This notebook follows a 71-residue minibinder, a three-helix protein, as it is edited against a bacterial cupin domain-containing protein. The site poses a mixed chemical problem. Its floor is greasy, lined with aromatic and aliphatic side chains that want to be buried. Its rim carries acidic groups, an arginine and exposed loop backbone, all of which want charged or polar partners. A good binder has to fill the first without neglecting the second. Every structure here is computed, and every effect reported rests on an interface score from a structure prediction model, not on a measurement.

Target sequence: MKIQRVITAEGKTGVATKVDTIDTATVDFLTNIWGFDKVPDLPRTPEQVLGEYKPLGMFGPLGGIRVDLFTLAPETPDGPAPLERAASVDMGTPGMVPGREGDGMHRTDSIDLAIVMDGEVNAGYPGEDGQVHELTLRTGDLIVNNGTFHSWHNRSTSPSTILFVVLAAERKAA

Starting binder, the first parent sequence: GVPVDYKLLEEVLLDVLEENGGFSAITAQEVADKVVARVVKRTSEEVGEEMDDDYKREARQRLSRVMIRFF

The predicted pose of the binder on its target:
Amino acid sequence: MKIQRVITAEGKTGVATKVDTIDTATVDFLTNIWGFDKVPDLPRTPEQVLGEYKPLGMFGPLGGIRVDLFTLAPETPDGPAPLERAASVDMGTPGMVPGREGDGMHRTDSIDLAIVMDGEVNAGYPGEDGQVHELTLRTGDLIVNNGTFHSWHNRSTSPSTILFVVLAAERKAA
Amino acid sequence: GVPVDYKLLEEVLLDVLEENGGFSAITAQEVADKVVARVVKRTSEEVGEEMDDDYKREARQRLSRVMIRFF
Repeated sequence: MKIQRVITAEGKTGVATKVDTIDTATVDFLTNIWGFDKVPDLPRTPEQVLGEYKPLGMFGPLGGIRVDLFTLAPETPDGPAPLERAASVDMGTPGMVPGREGDGMHRTDSIDLAIVMDGEVNAGYPGEDGQVHELTLRTGDLIVNNGTFHSWHNRSTSPSTILFVVLAAERKAA
Repeated sequence: GVPVDYKLLEEVLLDVLEENGGFSAITAQEVADKVVARVVKRTSEEVGEEMDDDYKREARQRLSRVMIRFF
């Protein structure tokens, strides 16, 4: 799909813009499309924001934001790889708690908005009844993950595209 | 054809992240490129032949299923 990206700035005599197109068919499956490490002061001038955007990492520090496009391929019968070593590696993911082998449930110290831009995705969570529940989210649907355990699947037959807005958050002790 | 090994993808992904300071210090595009290139090279050396574009495409598709687990 093609996503028009419009960036605005305070020009000398009015609003200046940059307009480009992100074609999900030509970018990699995971693409950072906007972000900053700290909410900047206003105004934003054309010289500050209308140049070539240089992609950032997928996660940022407190006070920052990441806007990422993720194209998730359909599931295969053999499933995803186990993440056995993930707990021993600093991956730069805020407060990452990886799931056990085969269940895919994980959490991060972030507030995430996930918007289905194309296709559908299956969002799992461990319910209060002790069972795993799963929602089918379709194009235009939104889930807000408030740092809770969840999983992602694509049980359809076509790729799905998700827009993530990731806000790093502090986790307080229980 | 030669299947893309999920265990190899995971091992290489975690190595690349550790070497480069994790997801906050390296772009997602750069991670994917490094992981796929290294997986292709290792598999090519193991089986004694060059990996084709279908293998590379499948490696990226499988990598998407691994990497979504960090979101």

In the starting model, binder helix 3 does most of the work. Leu63, Ser64, Met67 and Ile68 cover target Phe29, Phe70 and Leu72, while Phe70 and Phe71 at the binder's C-terminus reach target Met91 and Phe164. Around the rim, binder Arg60 pairs with target Asp28, Arg62 with Asp78, and binder Asp15 and Glu18 with target Arg85.

## Mutant 1: positions 14, 63 and 65

For the p.Leu14Val, p.Leu63Phe, p.Arg65Lys variant, binding to the target probably deteriorates, and by a large margin. In the parent sequence, Leu14 on helix 1 lies against target Arg85, Ala86 and Met91, Leu63 covers Phe29, and Arg65 hydrogen-bonds to the backbone of Pro74. The model does not place any of the three new side chains reliably, so the contacts cannot say which edit does the harm. The starting design remains the parent.

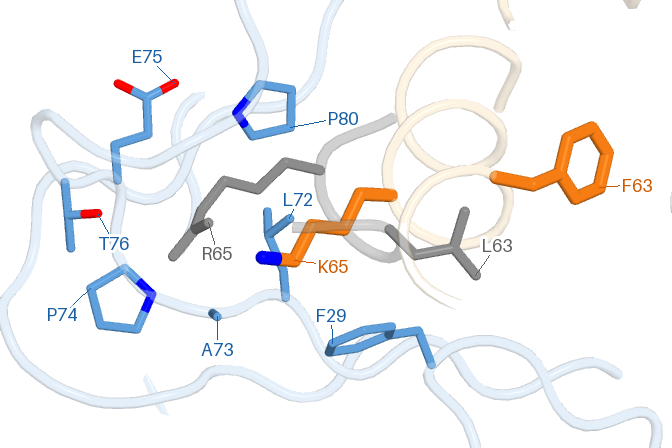
Close-up of p.Arg65Lys and p.Leu63Phe near target Phe29, Ala73 and Pro74, with the old side chains gray, the new ones orange and the target's residues blue. Each close-up shows one of several predicted models, with close polar atoms joined by dashes; the text counts only contacts that most of the models share.

## Mutant 2: position 70

With the parent sequence as the baseline, p.Phe70Trp raises predicted affinity for the target, a plain gain. Phe70, near the end of helix 3, touches target Leu83, Met91 and Met96. Trp70 keeps Met96, gives up the other two and reaches Thr93. The larger aromatic surface may suit this greasy patch, though the list of contacts at this position grows no longer. Trp70 is carried forward into the new parent.

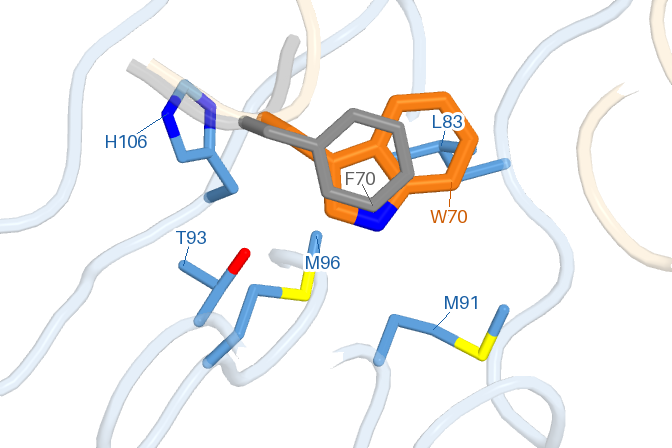
Close-up of p.Phe70Trp with target Leu83, Met91, Thr93 and Met96.

## Mutant 3: positions 64, 67 and 71

The p.Ser64Met, p.Met67Trp, p.Phe71His variant's affinity probably sinks far below that of the parent sequence. Ser64 loses its hydrogen bond to the backbone of target Ala73 when it becomes Met. Trp67 holds Phe29 but swaps Phe70 for Leu30. At the C-terminus, His71 no longer reaches Leu30, Phe59 or Phe164. A more polar ring probably fills this hydrophobic pocket less well, but the three edits are not separated. The parent stands.

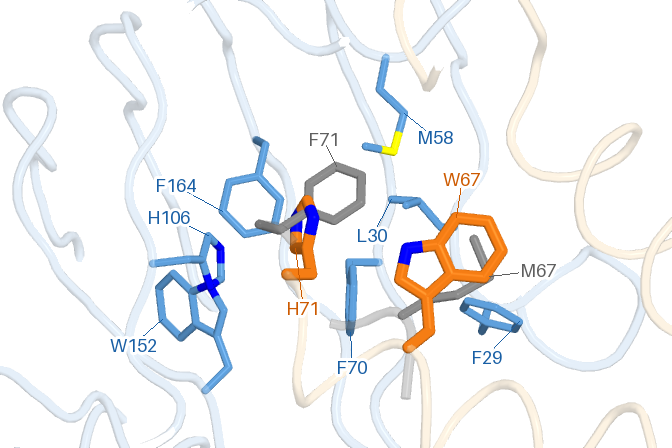
Close-up of p.Phe71His and p.Met67Trp with target Phe29, Leu30, Met58, Phe70 and Phe164.

## Mutant 4: positions 14, 18, 64 and 71

For the p.Leu14Phe, p.Glu18Asp, p.Ser64Leu, p.Phe71Ile variant, binding to the target probably deteriorates sharply. In the parent, Leu14 meets target Met91, Glu18 only grazes it, Ser64 bonds to the backbone of Ala73, and Phe71 sits among Leu30, Met58, Phe59, Phe70 and Phe164. None of the replacements settles into a trustworthy position in the model, so the loss cannot be assigned to any one of them. All four are dropped.

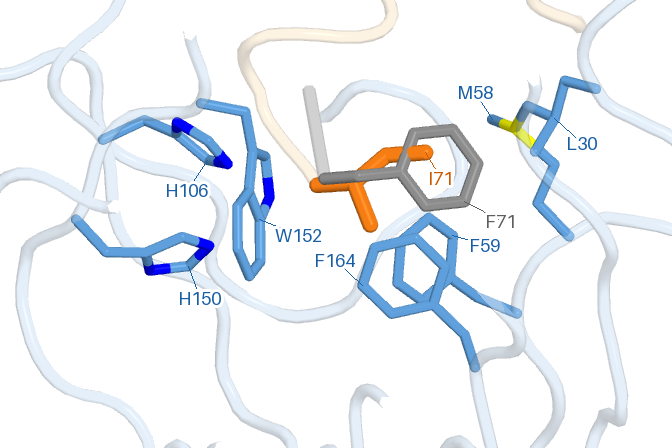
Close-up of p.Phe71Ile with target Leu30, Met58, Phe59 and Phe164.

## Mutant 5: position 65

With the parent sequence as the baseline, p.Arg65Phe lowers predicted affinity for the target, and the drop is large. Arg65, on helix 3, lies along target Ala73 and Glu75. Phe65 stays near Glu75 and adds Leu72 and Pro80, so contact alone does not account for the result. The likelier reason is polarity: a bare aromatic ring offers nothing to an acidic neighbor. Arg65 stays in the parent.

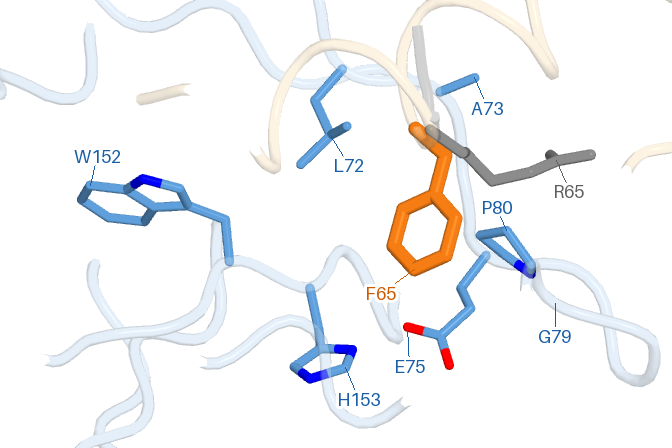
Close-up of p.Arg65Phe with target Leu72, Ala73, Glu75 and Pro80.

## Mutant 6: positions 18, 24 and 28

The p.Glu18Trp, p.Ser24Tyr, p.Ala28Leu variant's affinity probably sinks far below the parent's. Trp18 grazes target Met91 much as Glu18 does. Tyr24, in the loop after helix 1, trades light touches on Gly57, Phe59 and Gly92 for Gly60. Leu28 keeps Leu30 and Met58 and also meets Asp68. These local changes look mild and do not explain so large a drop. The binder's Phe71 also loses Phe59 and a backbone hydrogen bond to His106. The parent is unchanged.

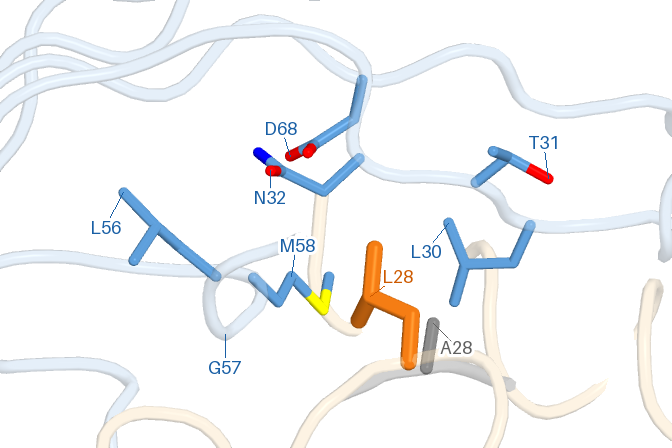
Close-up of p.Ala28Leu with target Leu30, Met58 and Asp68.

## Mutant 7: position 69

For the p.Arg69Tyr variant, binding to the target probably deteriorates, a plain loss. Arg69, on helix 3, rests on target Pro80, Leu83 and Gly104, and its side chain hydrogen-bonds to the backbone of Ala81. Tyr69 keeps Leu83 and Gly104 and gains Met96, but loses Pro80 and the Ala81 bond. That missing polar contact is a plausible cause. Arg69 is retained.

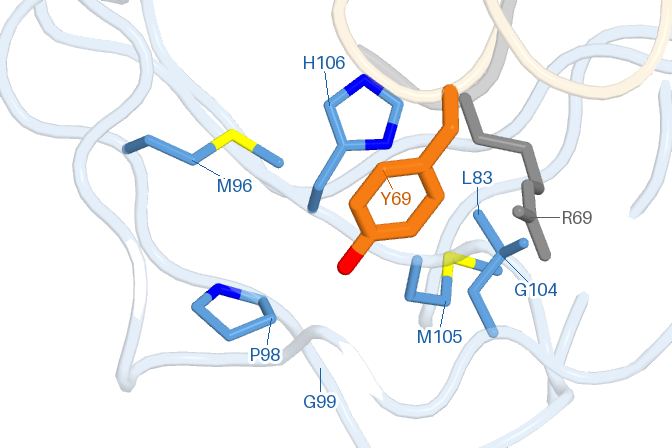
Close-up of p.Arg69Tyr with target Leu83, Met96, Gly104 and His106.

## Mutant 8: positions 10, 32, 65 and 69

With the parent sequence as the baseline, p.Glu10Gln, p.Ala32Glu, p.Arg65Glu and p.Arg69Lys together lower predicted affinity for the target, again plainly. Gln10 gains a hydrogen bond to the backbone of target Ala81. Against that, Glu65 leaves Ala73 and Glu75 for Pro80, and Lys69 loses Pro80, Gly104 and its own bond to Ala81. Glu32 places a second negative charge beside target Asp28, which probably costs something. No single edit can be blamed, and none is kept.

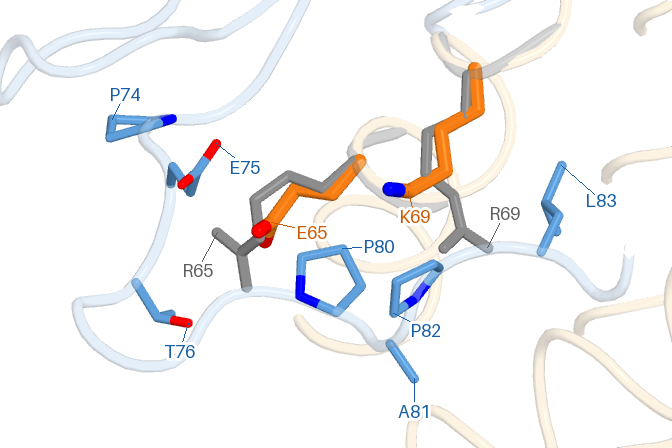
Close-up of p.Arg69Lys and p.Arg65Glu with target Glu75, Pro80, Ala81 and Leu83.

## Mutant 9: positions 6, 62 and 69

The p.Tyr6Asp, p.Arg62Thr, p.Arg69Tyr variant's affinity probably sinks below that of the parent sequence. Tyr6 covers target Asp78, Gly79 and Pro80, whereas Asp6 touches only Pro80. Arg62 forms a salt bridge with Asp78, and Thr62 finds no steady partner. Tyr69 again lacks the hydrogen bond to Ala81. Losing a charge pair at Asp78 probably contributes, although p.Arg69Tyr already scores worse alone. The parent carries on.

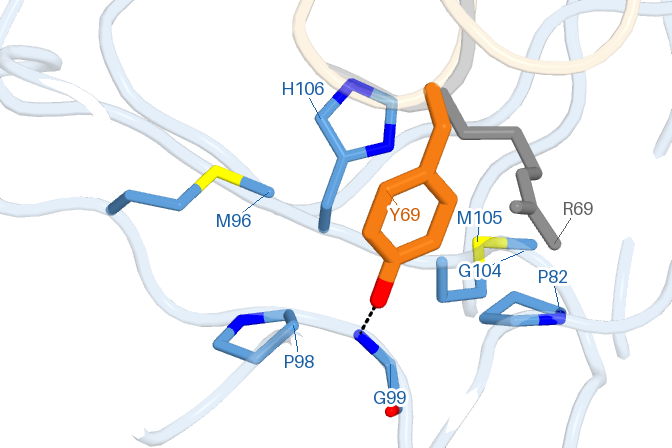
Close-up of p.Arg69Tyr with target Pro82, Met96, Gly104 and His106.

## Mutant 10: positions 14, 26 and 65

For the p.Leu14Ile, p.Ile26Phe, p.Arg65Glu variant, binding to the target probably deteriorates by a wide margin. The whole binder shifts to a different pose. Ile14 now meets target Pro98 instead of Met91, Phe26 has no steady partner, and Glu65 lies along Pro80 to Leu83 with a hydrogen bond to the backbone of Leu83. Because the docking itself changes, these contacts cannot be weighed one for one against the old ones. The parent is kept.

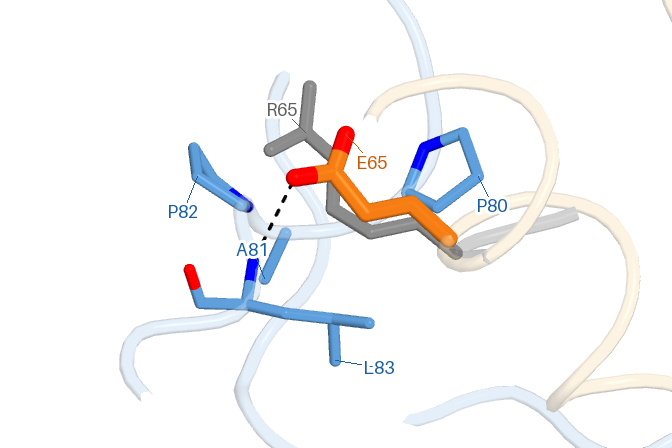
Close-up of p.Arg65Glu, the old binder laid onto the new pose, with target Pro80, Ala81, Pro82 and Leu83.

## Mutant 11: positions 29, 69 and 71

With the parent sequence as the baseline, p.Gln29Tyr, p.Arg69Ser and p.Phe71Trp together lower predicted affinity for the target by a large step. Tyr29, on helix 2, gains firmer contact with target Asp28. Ser69 keeps only its backbone bond to His106, losing everything the arginine side chain provides. Trp71 lets go of Leu30, Phe70 and the backbone bond to Trp152. The short Ser69 side chain probably leaves the rim uncovered, but the edits are not isolated. The parent holds.

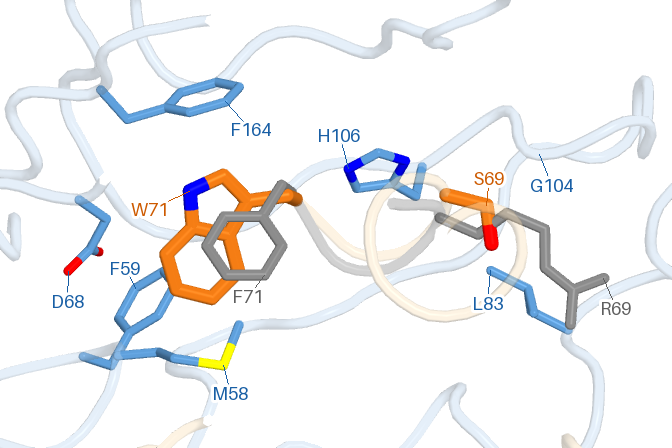
Close-up of p.Phe71Trp and p.Arg69Ser with target Met58, Phe59, Leu83, Gly104 and Phe164.

## Mutant 12: position 10

The p.Glu10Lys variant's affinity probably sinks below the parent's. Glu10, on helix 1, has only light contact with target Pro80 and Ala81, and Lys10 is just as loosely placed along Ala81, Pro82 and Leu83. The visible losses lie elsewhere: binder Arg65 parts from Glu75, and Arg69 from Pro80 and Gly104. Why a change at position 10 should disturb them is not clear from the contacts. Glu10 remains.

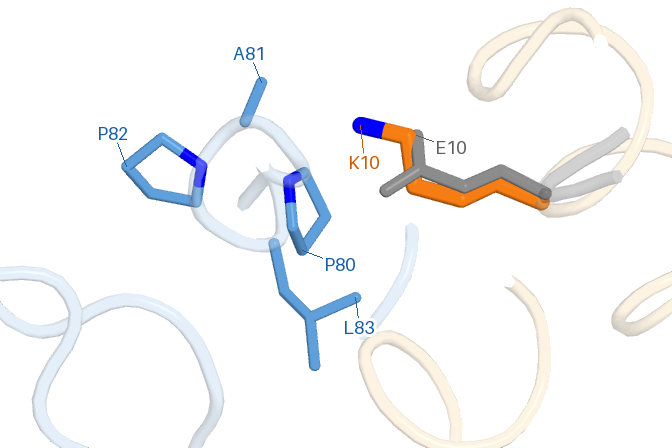
Close-up of p.Glu10Lys with target Pro80, Ala81, Pro82 and Leu83.

## Mutant 13: positions 22, 69 and 71

For the p.Gly22Ser, p.Arg69Trp, p.Phe71Leu variant, binding to the target probably deteriorates, a plain loss. Ser22 sits more firmly on target Met91. Trp69 covers Pro80, Ala81, Pro82 and Gly104 but loses Leu83 and the side-chain bond to the backbone of Ala81. Leu71 keeps most of its pocket, missing Leu30. As with Tyr69, the lost hydrogen bond is a reasonable suspect, not a proven one. The parent is untouched.

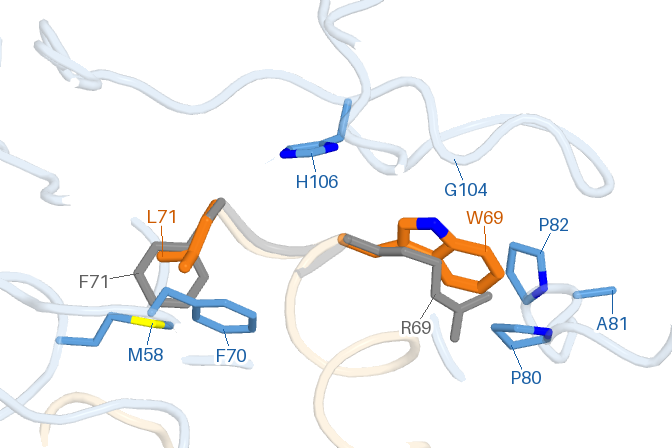
Close-up of p.Phe71Leu and p.Arg69Trp with target Met58, Phe70, Pro80, Ala81 and Gly104.

## Mutant 14: position 67

With the parent sequence as the baseline, p.Met67Gly lowers predicted affinity for the target, and the fall is large. Met67, on helix 3, is buried against target Phe29 and Phe70. Gly67 has no side chain to fill that space and makes only slight contact with either ring, which probably explains much of the loss. Met67 stays.

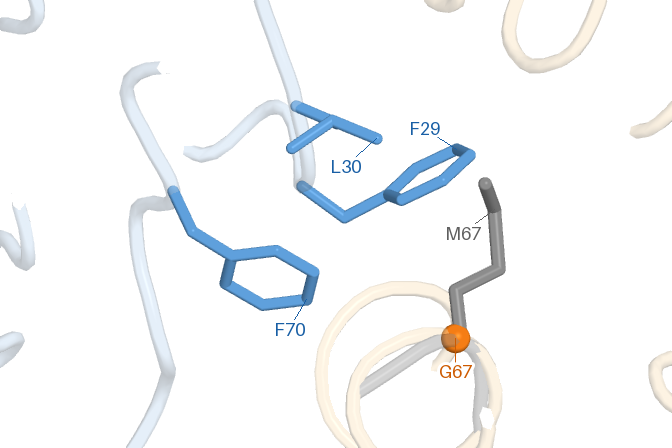
Close-up of p.Met67Gly with target Phe29, Leu30 and Phe70.

## Mutant 15: positions 10, 66, 70 and 71

The p.Glu10Gln, p.Val66Ile, p.Trp70Phe, p.Phe71Tyr variant's affinity probably rises above that of the parent sequence, a plain gain. Gln10 settles on target Pro80, Ala81 and Leu83 and hydrogen-bonds to the backbone of Ala81. Ile66 keeps Pro80. Phe70, the original residue, regains Leu83 and Met91. Tyr71 keeps its greasy neighbors and adds a hydrogen bond to Asp68. The new polar contacts, made without giving up burial, probably help, but the credit is shared. All four edits enter the new parent.

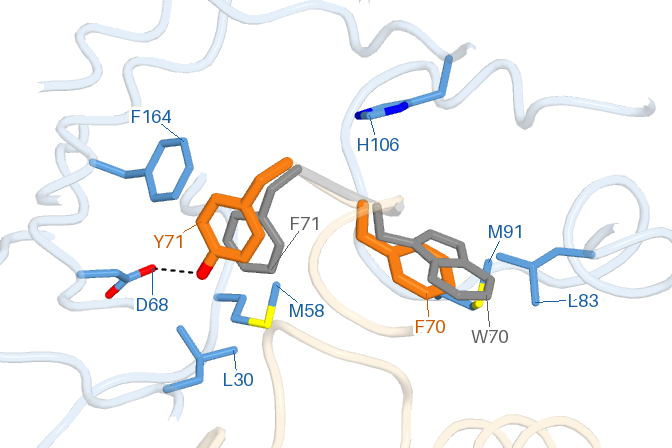
Close-up of p.Phe71Tyr and p.Trp70Phe with target Leu30, Asp68, Leu83, Met91 and Phe164.

## Mutant 16: positions 14, 17 and 65

For the p.Leu14Phe, p.Leu17Ala, p.Arg65Gln variant, binding to the target probably improves, again plainly. Phe14 spreads from target Arg85 alone to Leu83, Arg85, Ala86 and Val89. Ala17 gives up Met91 for a light touch on Val89. Gln65 hydrogen-bonds to the backbone of both Ala73 and Pro74, where Arg65 reaches only Pro74. Wider aromatic cover on helix 1 may be part of the gain, but the three edits are untested apart. They become part of the parent.

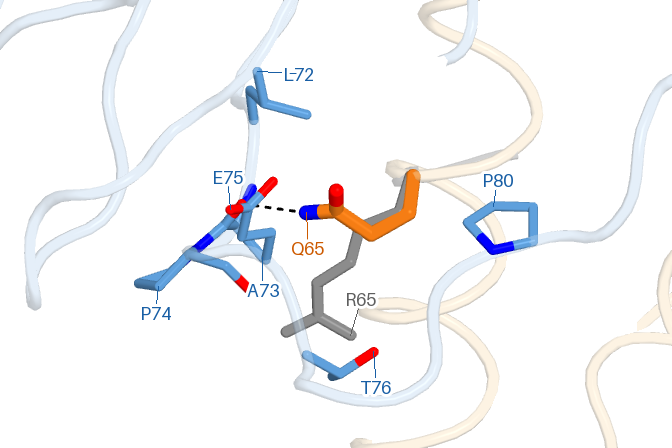
Close-up of p.Arg65Gln with target Ala73, Pro74, Glu75 and Pro80.

## Mutant 17: positions 10, 69, 70 and 71

With the parent sequence as the baseline, p.Gln10Val, p.Arg69Asn, p.Phe70Ile and p.Tyr71Trp together lower predicted affinity for the target by a large amount. Val10 has no steady contact. Asn69 loses target Pro80, Leu83 and both side-chain bonds, to Ala81 and Gly102, though it finds the backbone of Trp152. Ile70 keeps Met58 and Phe59 but not Leu83, Ala86 or Met91. Trp71 loses Asp68. Fewer polar contacts probably matter here, with the shares unknown. The parent stays put.

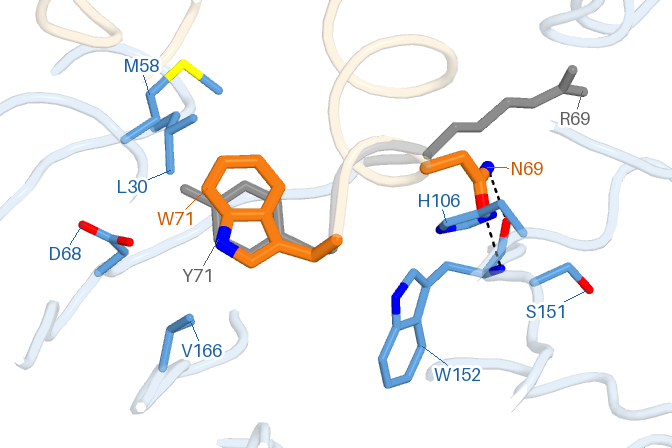
Close-up of p.Tyr71Trp and p.Arg69Asn with target Leu30, Asp68, His106, Trp152 and Val166.

## Mutant 18: position 29

The p.Gln29Tyr variant's affinity probably stays level with that of the parent sequence. Gln29, on helix 2, brushes target Asp28 and Leu30, and Tyr29 rests more firmly on Asp28. The added contact brings no predicted benefit, perhaps because it lies at the edge of the interface. Gln29 is kept.

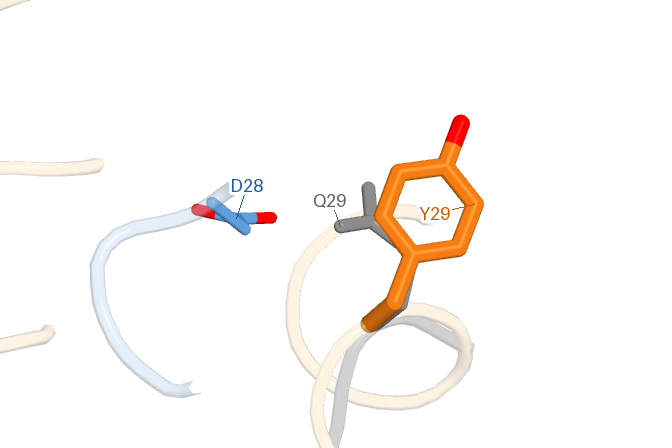
Close-up of p.Gln29Tyr with target Asp28.

## The final design

The best design overall is mutant 16, predicted to bind far better than the starting binder.

Final binder: GVPVDYKLLQEVLFDVAEENGGFSAITAQEVADKVVARVVKRTSEEVGEEMDDDYKREARQRLSQIMIRFY

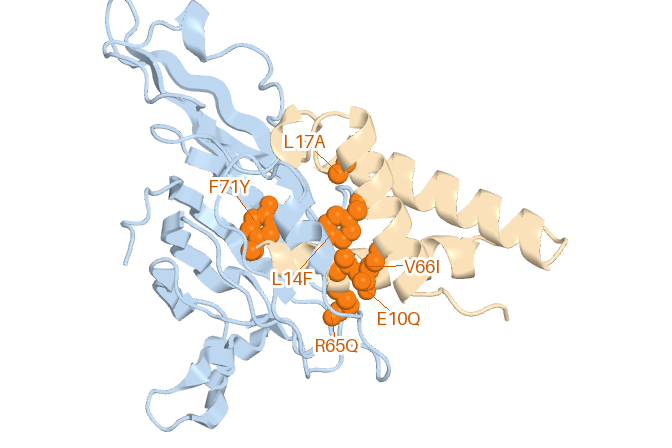
The whole final complex, with the target pale blue, the binder pale orange, and the side chains that differ from the start as orange spheres.

## What this target wants from a binder

The predictions favor a hydrophobic helix 3 with polar groups at its edges. Position 67 needs a real hydrophobic side chain against target Phe29 and Phe70: glycine there is costly on its own. Position 70 favors an aromatic. Trp beats Phe in the starting background, yet Phe returns within a winning set, so the choice between them depends on context. At position 71, Tyr combines burial with a hydrogen bond to Asp68. His, Ile, Leu and Trp appear only in losing sets, never alone.

Arginine is the safest choice at position 69, where its side chain bonds to the backbone of Ala81. Tyr loses by itself, and Lys, Ser, Trp and Asn all sit in losing combinations. Position 65 wants a polar side chain that can reach the backbone of Ala73 and Pro74. Gln is in a winning set, Phe fails alone, and Lys and Glu occur only in losing groups.

On helix 1, Gln10 can bond to Ala81, whereas Lys10 loses alone. Phe14 covers the area around Arg85 in the final design, but it also appears in a losing set, so its value is less certain. The charge pairs of binder Arg60 with Asp28, Arg62 with Asp78, and the helix 1 acids with Arg85 look worth preserving. What to avoid is extra negative charge near Asp28, greasy side chains that replace hydrogen bonds at the rim, and effort spent on position 29, where the one isolated edit changes nothing.